Mutating a nanobody against a Streptomyces tetratricopeptide repeat protein

The target is a tetratricopeptide repeat protein from Streptomyces, possibly just one domain of it: MEGAIEVYRWQAEYDSWHAPALLARLLARHGRGAEAVEVVRAMNSAEDRIVDLLCELLAAEGRAGEGLAHLDALEARGTWEPWELFRLRARLLAACGRLDEAVEEARASSGSGGPYAAEEMARLLADAGRPEEAIAFLDSDRPEHRRTLGLLLIERGRAEEAVPLPRAPRSTTPPPEPEPGPGPAGHGDCPHF

The starting nanobody, numbered sequentially like the target: DVQLVESGGGVVQPGGSLRLSCVASGYTYSADDMGWYRQAPGKEREKVAHIDYEDDIKYADSAKGRFTISRDESKNTVYLQMNSLRPEDTAAYYCRAFYQLISEFYWGQGTLVTVSS

A model of the two together, with the target as the first chain:
């Protein structure tokens, strides 16, 4: 009698993304995270959706250091933008209790985090219970930062601080969110500490 | 759910032109970064071009001078104008969008481009 996992293994030989990704997520949900990592590694590590999934699975397995090494290899190949690498590096560092290293990287490297680094750091800091530092990364004069700033203030019960912003359409009230791709990673799982 | 739908692929002779379109839908905000990737049989998917929130554009070396990316934010649509096509441009072409507010990438299903006599 073949289980759902065995069916997805068979389908994964004929499907370059959907079945392998579903297999990996199913394996991870059933406590077979090491196998999930191997499924994703057998795919194509150069694609962002595959690398995103790999980093998510590695973080959940307490193997964030392998994720960081993988990103270093991608950087050396030169095919990824610095901001794409920073986004994932920051998530891996946050997942293993090393978020301050991501903060230092974001502040020290002119342009290395790219146009989205501030919002990524703000979200990670807020999720880590450091909302005042999250707000400090954001510039209320930038329209793209105001979306994130408004969300952070409202989520923290500080809507009055959002009132002094220029009156605008309710852009700080986000639509229903799509299902997030990566799941949250456990703190303290980083093998390097 | 965010959906990306590519169109404009087809068969063309060497030296010909095609224009690809990708429409993103399913989210209230426009995508912050949109780009084109391609994958030839037996090869890794590679970046072709992208355009970010500030309209900064980057091209792969193989695309420079022949391909032009543009977008219409009011239609949440990105375009790839491909000129002087060569047989080595034969690939499935994929659209990618990034939504900063949720820090997520989304991919289309792809459109096939074939350059042959």
């Amino acid at each position: 009698m073949e289980g759902a996992i065995e069916v997805y293994r068979w389908q994964a030989e004929y499907d370059s993304w959907h079945a392998p990704a579903l297999l990996a997520r199913l394996l991870a949900r059933h406590g077979r995270g090491a196998e999930a990592v191997e499924v994703v590694r057998a795919m194509n590590s150069a694609e962002d959706r595959i690398v995103d999934l790999l980093c998510e699975l590695l973080a959940a397995e307490g193997r964030a250091g392998e994720g960081l090494a993988h990103l270093d290899a991608l950087e050396a190949r030169g095919t990824w933008e610095p901001w794409e690498l920073f986004r994932l590096r920051a998530r891996l560092l946050a997942a293993c209790g090393r978020l301050d290293e991501a903060v230092e990287e974001a502040r020290a490297s002119s342009g290395s985090g790219g146009p989205y680094a501030a919002e990524e750091m703000a979200r990670l800091l807020a999720d880590a219970g450091r909302p005042e530092e999250a707000i400090a990364f954001l510039d209320s004069d930038r329209p793209e930062h105001r979306r994130t700033l408004g969300l952070l203030l409202i989520e923290r019960g500080r809507a009055e601080e959002a009132v002094p912003l220029p009156r605008a359409p309710r852009s700080t009230t986000p639509p229903p969110e799509p299902e997030p791709g990566p799941g949250p990673a456990g703190h303290g799982d980083c093998p390097h500490f | 759910d965010v959906q990306l739908v590519e169109s404009g692929g087809g068969v063309v002779q060497p030296g010909g032109s095609l224009r690809l379109s990708c429409v993103a839908s399913g989210y209230t905000y426009s995508a912050d970064d949109m780009g084109w990737y391609r994958q030839a049989p037996g090869k890794e998917r590679e970046k072709v071009a992208h355009i970010d929130y500030e309209d900064d554009i980057k091209y792969a070396d193989s695309a420079k001078g022949r391909f032009t990316i543009s977008r219409d934010e009011s239609k949440n649509t990105v375009y790839l104008q491909m000129n002087s096509l060569r047989p080595e441009d034969t690939a499935a072409y994929y659209c990618r969008a990034f939504y900063q507010l949720i820090s997520e990438f989304y991919w289309g299903q792809g459109t096939l481009v074939t350059v042959s006599s």

All structures here are computer-generated, and the binding effects are predicted from them rather than measured.

Q: Should I prioritize a mutant carrying D52N and S103W?

A: No, predicted binding falls sharply. In CDR3, S103 hydrogen bonds to target R87, R91 and E120. Tryptophan trades those bonds for bulk against target R87, Y116 and E120, and the nanobody shifts. That seems a poor exchange in such a charged patch. CDR2 position 52 only grazes the target with either side chain.

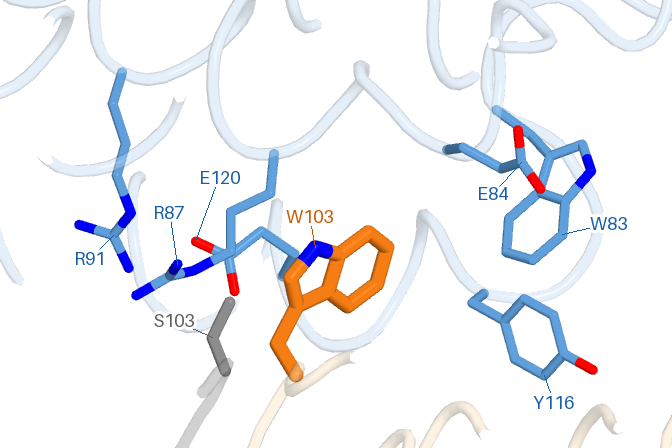
S103W near target R87, R91, Y116 and E120, with the old side chain gray, the new one orange and target residues blue. The close-ups each come from a single predicted structure, whose polar contacts are dashed; the text follows the consensus of the predictions, so the two can differ.

Q: Is R96F with L101V a predicted gain, a loss or neutral?

A: A large loss. In the parent's CDR3, R96 forms salt bridges with target D48 and E84, while L101 rests against target R147 and L151. Phenylalanine puts a greasy ring beside acids, and valine shortens the reach toward L151. The mutant has no reliably modelled placement, so either could be responsible.

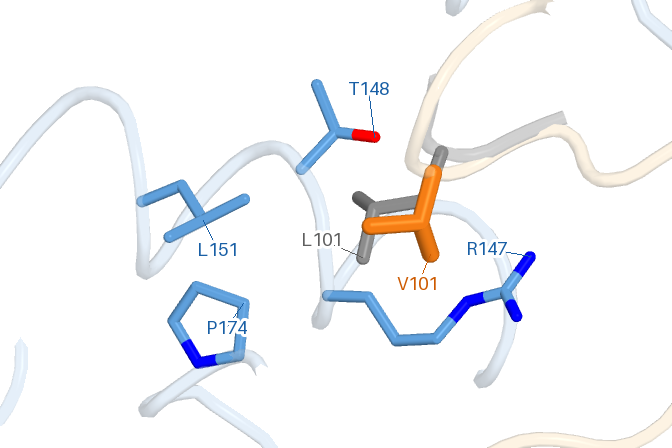
L101V laid onto the parent's pose, near target R147, T148 and L151.

Q: If Y29V and S103D were the only differences from the parent, would predicted binding stay the same?

A: No, it would drop steeply. Y29 in CDR1 normally lies against target R147 and P175, and valine offers much less surface. Aspartate at 103 might suit the target's arginines, but it also brings negative charge toward target E120. These remain guesses, because no convincing complex emerges.

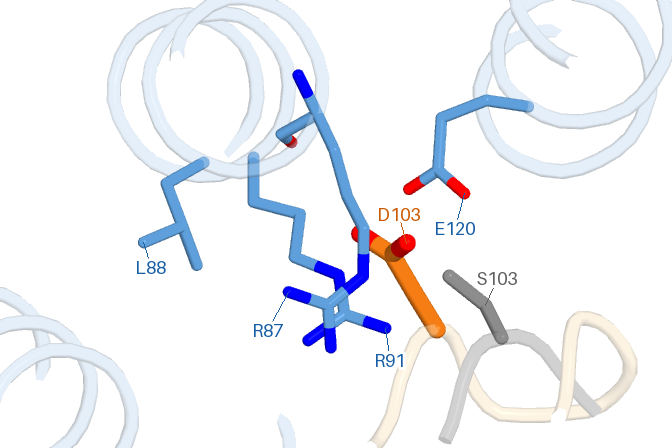
S103D laid onto the parent's pose, near target R87, R91 and E120.

Q: How would you characterise the predicted effect of Y29F with F105Y?

A: Unfavourable: binding suffers. Without its hydroxyl, residue 29 keeps target P175 but exchanges R147 for S171. In CDR3, F105 sits against target W83 and R87; tyrosine keeps these neighbours and also reaches target D52. The lost R147 contact or a crowded hydroxyl at 105 could be the cost, though such modest changes give no clear explanation.

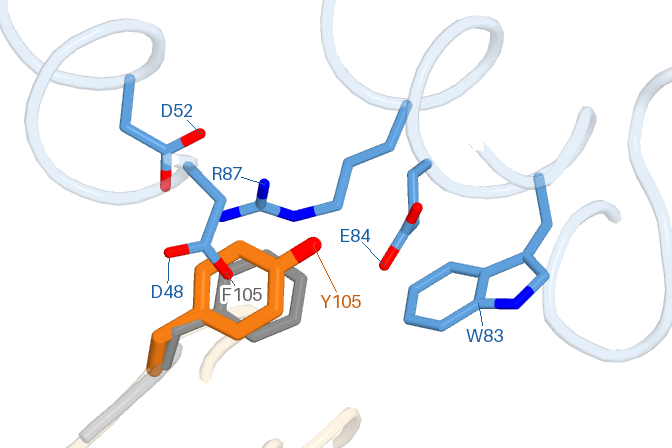
F105Y near target D52, W83 and R87.

Q: Does R96V with E104Y deserve priority for making?

A: No, it is expected to bind far more weakly. Valine puts a branched hydrocarbon where R96 meets the target's acids. Tyrosine replaces a CDR3 glutamate that only brushes target R87, removing negative charge near a basic patch. With the mutant's position uncertain, the two effects cannot be separated.

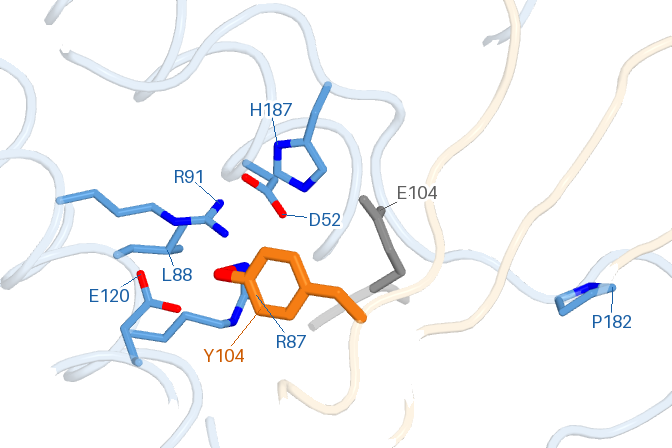
E104Y near target R87, R91 and E120.

Q: Which label fits the prediction for T28W with S103N: gain, loss or neutral?

A: Neutral, so the parent stays. T28 in CDR1 has no consistent partner, whereas tryptophan reaches target R147 as the nanobody repositions. Asparagine at 103 keeps side-chain hydrogen bonds to target R87, R91 and E120, although the backbone bond to R91 goes. A compact, uncharged polar residue appears able to stand in for serine.

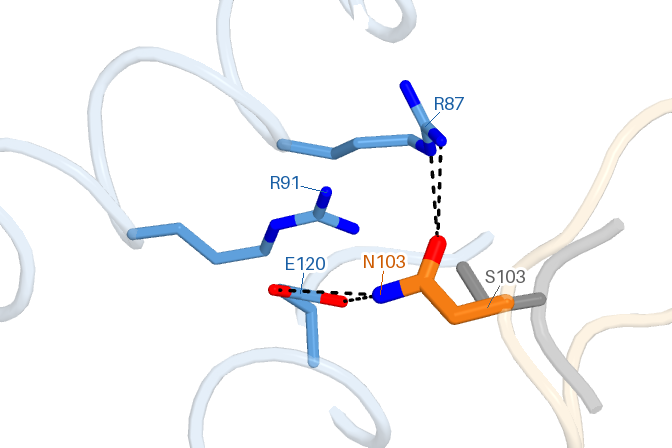
S103N among target R87, R91 and E120.

Q: With only Y53F and F98E changed, would modelled binding hold steady?

A: No, it would decrease greatly, and no dependable binding arrangement is found. The parent's Y53, in CDR2, leans on target Y116 and E144, and phenylalanine removes just its hydroxyl. F98, in CDR3, nestles among target W83, R87 and Y116. Putting a charged glutamate among those aromatic rings is the likelier culprit.

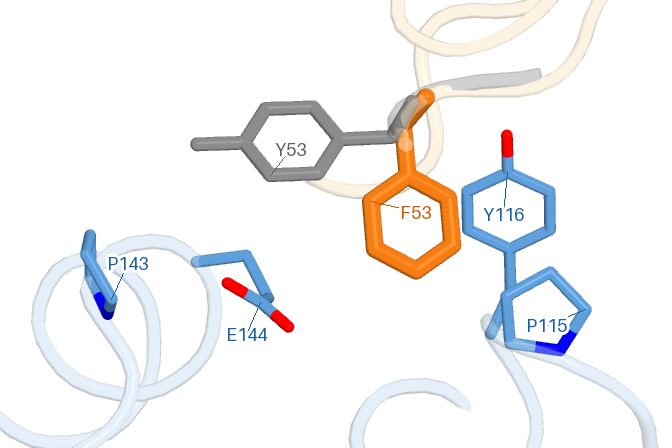
Y53F laid onto the parent's pose, near target P115, Y116 and E144.

Q: What is the expected effect of S103W with E104M?

A: Strongly unfavourable. Tryptophan again presses against target R87, Y116 and E120 in place of serine's hydrogen bonds, and methionine finds no lasting contact. The nanobody moves, losing Y53's backbone bond to target Y116 and K58's salt bridge to target E81. Two large losses with different partner mutations make S103W a strong suspect.

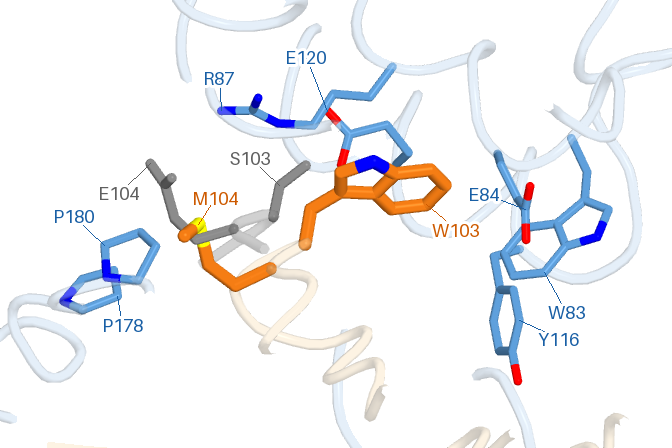
S103W and E104M near target R87, Y116, E120 and P178.

Q: Should T28W with Y29L move up the list of binders to make?

A: There is no particular reason, as predicted binding is about unchanged. In an adjusted pose, the previously idle position 28 takes over contact with target P175, while residue 29 leaves target R147 and P175 for P169. This proline-rich loop seems to accept more than one arrangement of hydrophobic side chains. Neither mutation is kept.

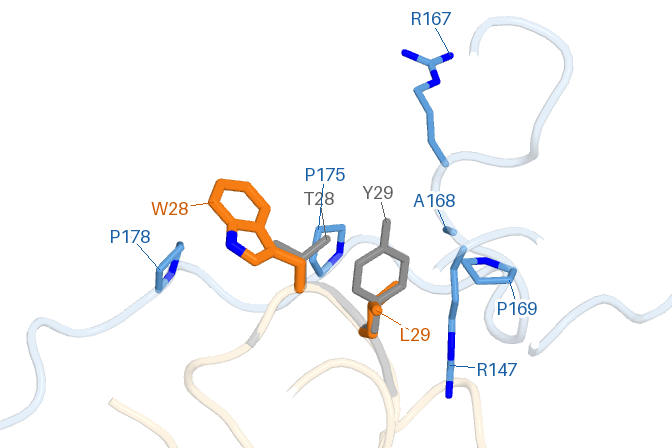
T28W and Y29L near target R147, P169 and P175, with the parent laid onto the mutant's pose.

Q: Gain, loss or neutral: what is predicted for F105L with Y106N?

A: Loss. Leucine at 105 still touches target R87 but no longer W83, which suggests that the phenyl ring matters for spanning them. Its CDR3 neighbour at 106 has no stable target contact before or after. The complex also rearranges, costing the nanobody's S103 a hydrogen bond to target R87.

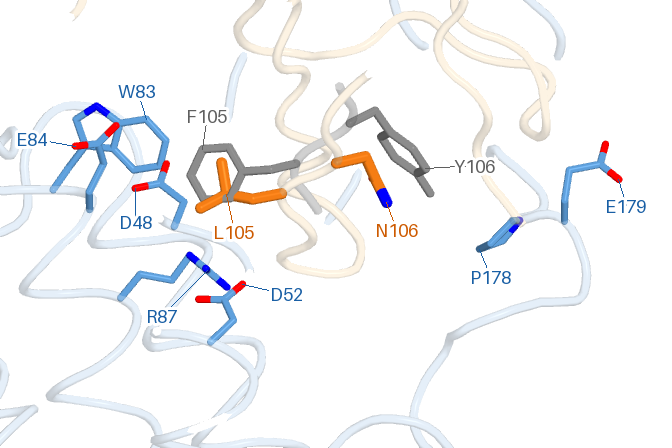
F105L and Y106N near target W83, R87 and P178.

Q: Would computed binding remain the same with just Y53F and I102P?

A: No, it would decrease. F53 retains tyrosine's contacts with target Y116 and E144 and adds P115. In CDR3, I102 lies against target P178; proline gives this up and makes a backbone hydrogen bond to target R123. S103 next door loses a bond to target R87, so the rigid proline may be distorting the loop.

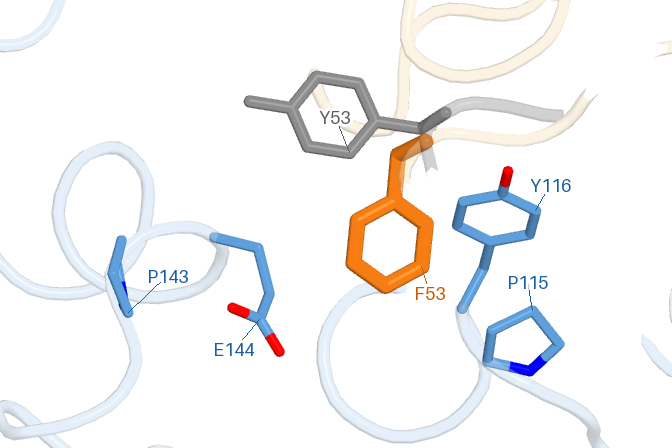
Y53F near target P115, Y116 and E144.

Q: How does the prediction characterise Q100H with F105Y?

A: Very unfavourable. The parent's Q100, in CDR3, fits against target Y116 and E119, where a rigid histidine ring may be awkward. Tyrosine again adds a hydroxyl to the ring that meets target W83 and R87. The mutant cannot be placed with confidence, so its contacts offer no explanation.

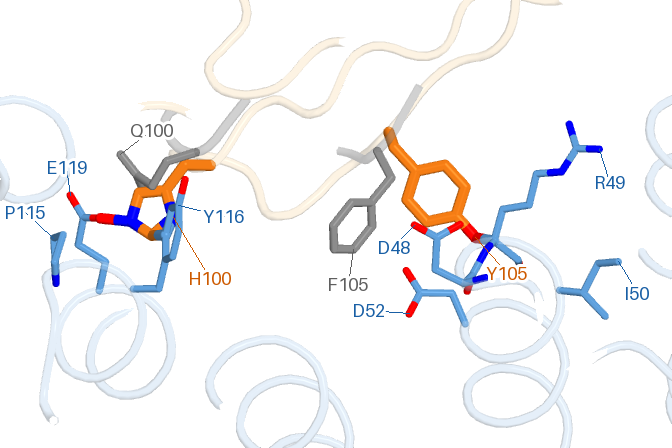
Q100H and F105Y near target D52, Y116 and E119.

Q: Should I prioritize Y53L with Q100A?

A: Yes, predicted binding rises, and this mutant becomes the parent. Leucine keeps the backbone hydrogen bond to target Y116, still contacts Y116 and E144, and picks up P115. Alanine lets go of target E119 but stays against Y116. Smaller nonpolar side chains may let the nanobody settle more comfortably around that tyrosine. F53 also reached P115, so that contact alone is not an explanation, and neither mutation can claim sole credit.

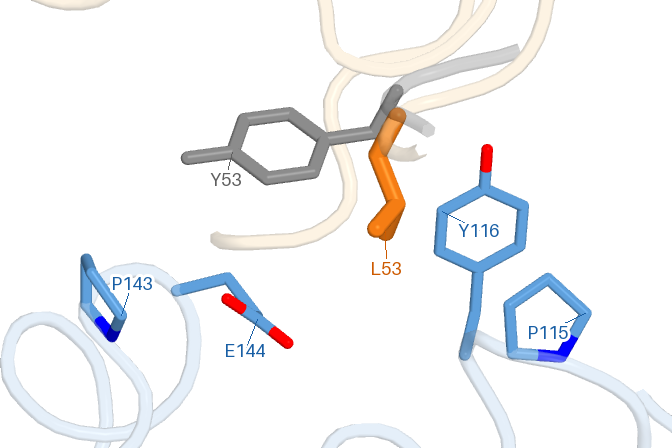
Y53L near target P115, Y116 and E144.

Q: On the new parent, is D33P with L101A an expected gain, a loss or neutral?

A: A large loss. Proline at CDR1 position 33 touches target W83 and Y116, as aspartate does. Alanine, however, abandons L101's contacts with target R147, T148 and L151, making backbone hydrogen bonds to target E119 and R123 instead. The nanobody's D32 also loses its salt bridge to target R147. Leucine's missing bulk is a plausible cause, though proline could also strain CDR1.

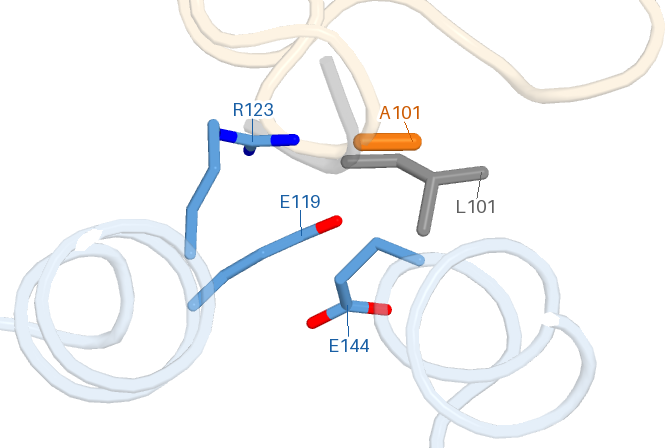
L101A near target E119, R123 and E144, with the parent laid onto the mutant's pose.

Q: If L101Y and F105T were the only changes, would predicted binding be unaffected?

A: No, it would fall a long way. Tyrosine at 101 keeps target T148 and L151 but loses R147. Threonine at 105 leaves target W83 and only skims target D52 and R87. As the nanobody moves, L53 also loses its backbone bond to target Y116. Threonine probably offers too little surface to replace the ring.

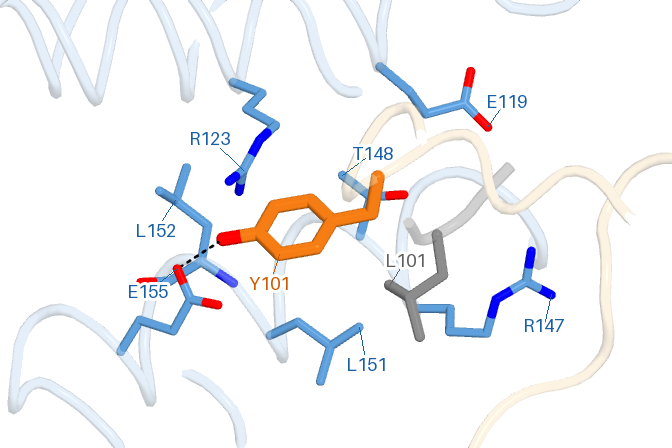
L101Y near target R147, T148 and L151.

Q: What effect are D52G and R96S predicted to have together?

A: A favourable one: binding improves, and both are carried forward into a new parent. Position 52 still just grazes target Y116. Serine at 96 gives up arginine's salt bridges to target D48 and E84, but the nanobody resettles so that framework Y37 touches D48 and framework R45 forms a salt bridge with it.

So R96 is dispensable here. A small polar residue may leave room beside the acids without the hydrophobic bulk of phenylalanine or valine. Glycine at 52 might also contribute by removing a charge or loosening CDR2.

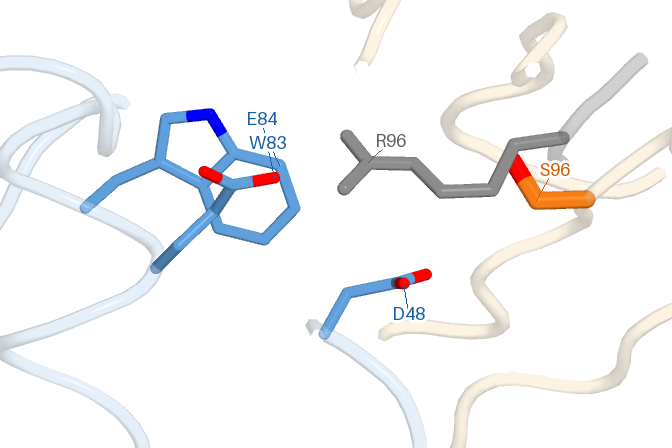
R96S near target D48, W83 and E84.

Q: Is Y27V with F105W worth prioritizing?

A: No, modelled binding falls. The parent's Y27, in CDR1, rests on target P175, a contact valine does not sustain. Tryptophan at 105 keeps target W83 but loses R87, and neighbouring E104 loses the salt bridge it makes to target R91 in this parent. The larger ring may fit the space less well.

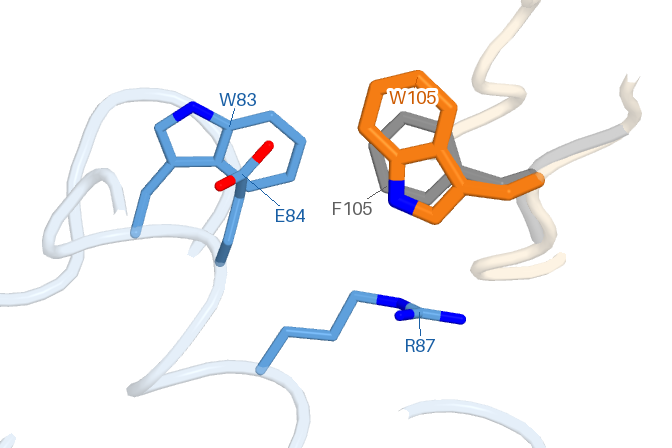
F105W near target W83, E84 and R87, with the parent laid onto the mutant's pose.

Q: Would you label Y27H with F105W a predicted gain, a loss or neutral?

A: A loss. Histidine also fails to hold target P175, and the nanobody's Y29 slips off target R147. Tryptophan contacts target W83 and E84, again missing R87. Since this mutant and the previous one both replace Y27 and carry F105W, either position could account for the decline.

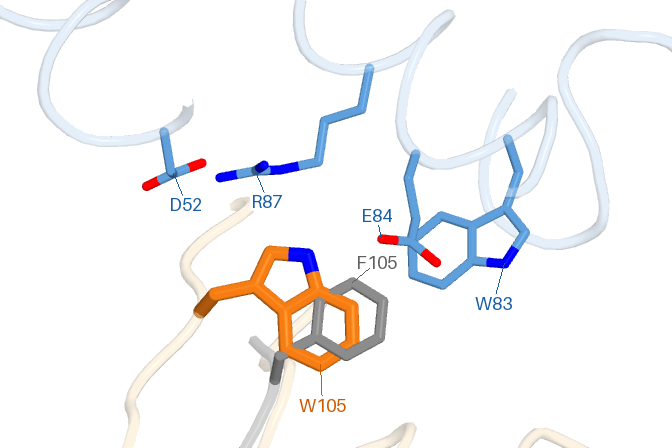
F105W near target W83, E84 and R87.

The best design overall carries D52G, Y53L, R96S and Q100A, and is predicted to bind far better than the starting nanobody, with a confidently modelled interface: DVQLVESGGGVVQPGGSLRLSCVASGYTYSADDMGWYRQAPGKEREKVAHIGLEDDIKYADSAKGRFTISRDESKNTVYLQMNSLRPEDTAAYYCSAFYALISEFYWGQGTLVTVSS

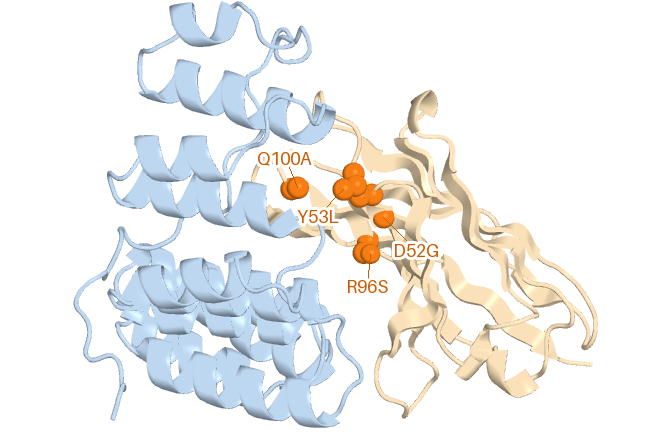
The whole final complex, with the target pale blue, the nanobody pale orange and side chains that differ from the start as orange spheres.

What does this target want from a binder? Because the mutations came in pairs, each preference is an inference, but the predictions favor phenylalanine at 98, among target W83, R87 and Y116, and at 105, against W83 and R87. They favor leucine at 101, beside target T148 and L151. Every mutant that altered one of these three fared worse. Position 103 seems to need a compact, uncharged hydrogen bonder, serine or asparagine, for the patch formed by target R87, R91 and E120.

Around target Y116, the predictions favor leucine at 53 with alanine at 100. They also favor the pairing of glycine at 52 with serine at 96, where the framework engages target D48. CDR1 appears to want hydrophobic surface against the target's prolines, supplied by Y27 and Y29 in the best design. Supporting salt bridges run from the nanobody's D32 to target R147, R45 to target E47 and D48, K47 to target E84, and E104 to target R91, though their individual worth is untested.

The predictions argue against tryptophan or aspartate at 103, a charge at 98, proline at 102, hydrophobic replacements at 96, and either shrinking or enlarging the side chains at 101 and 105.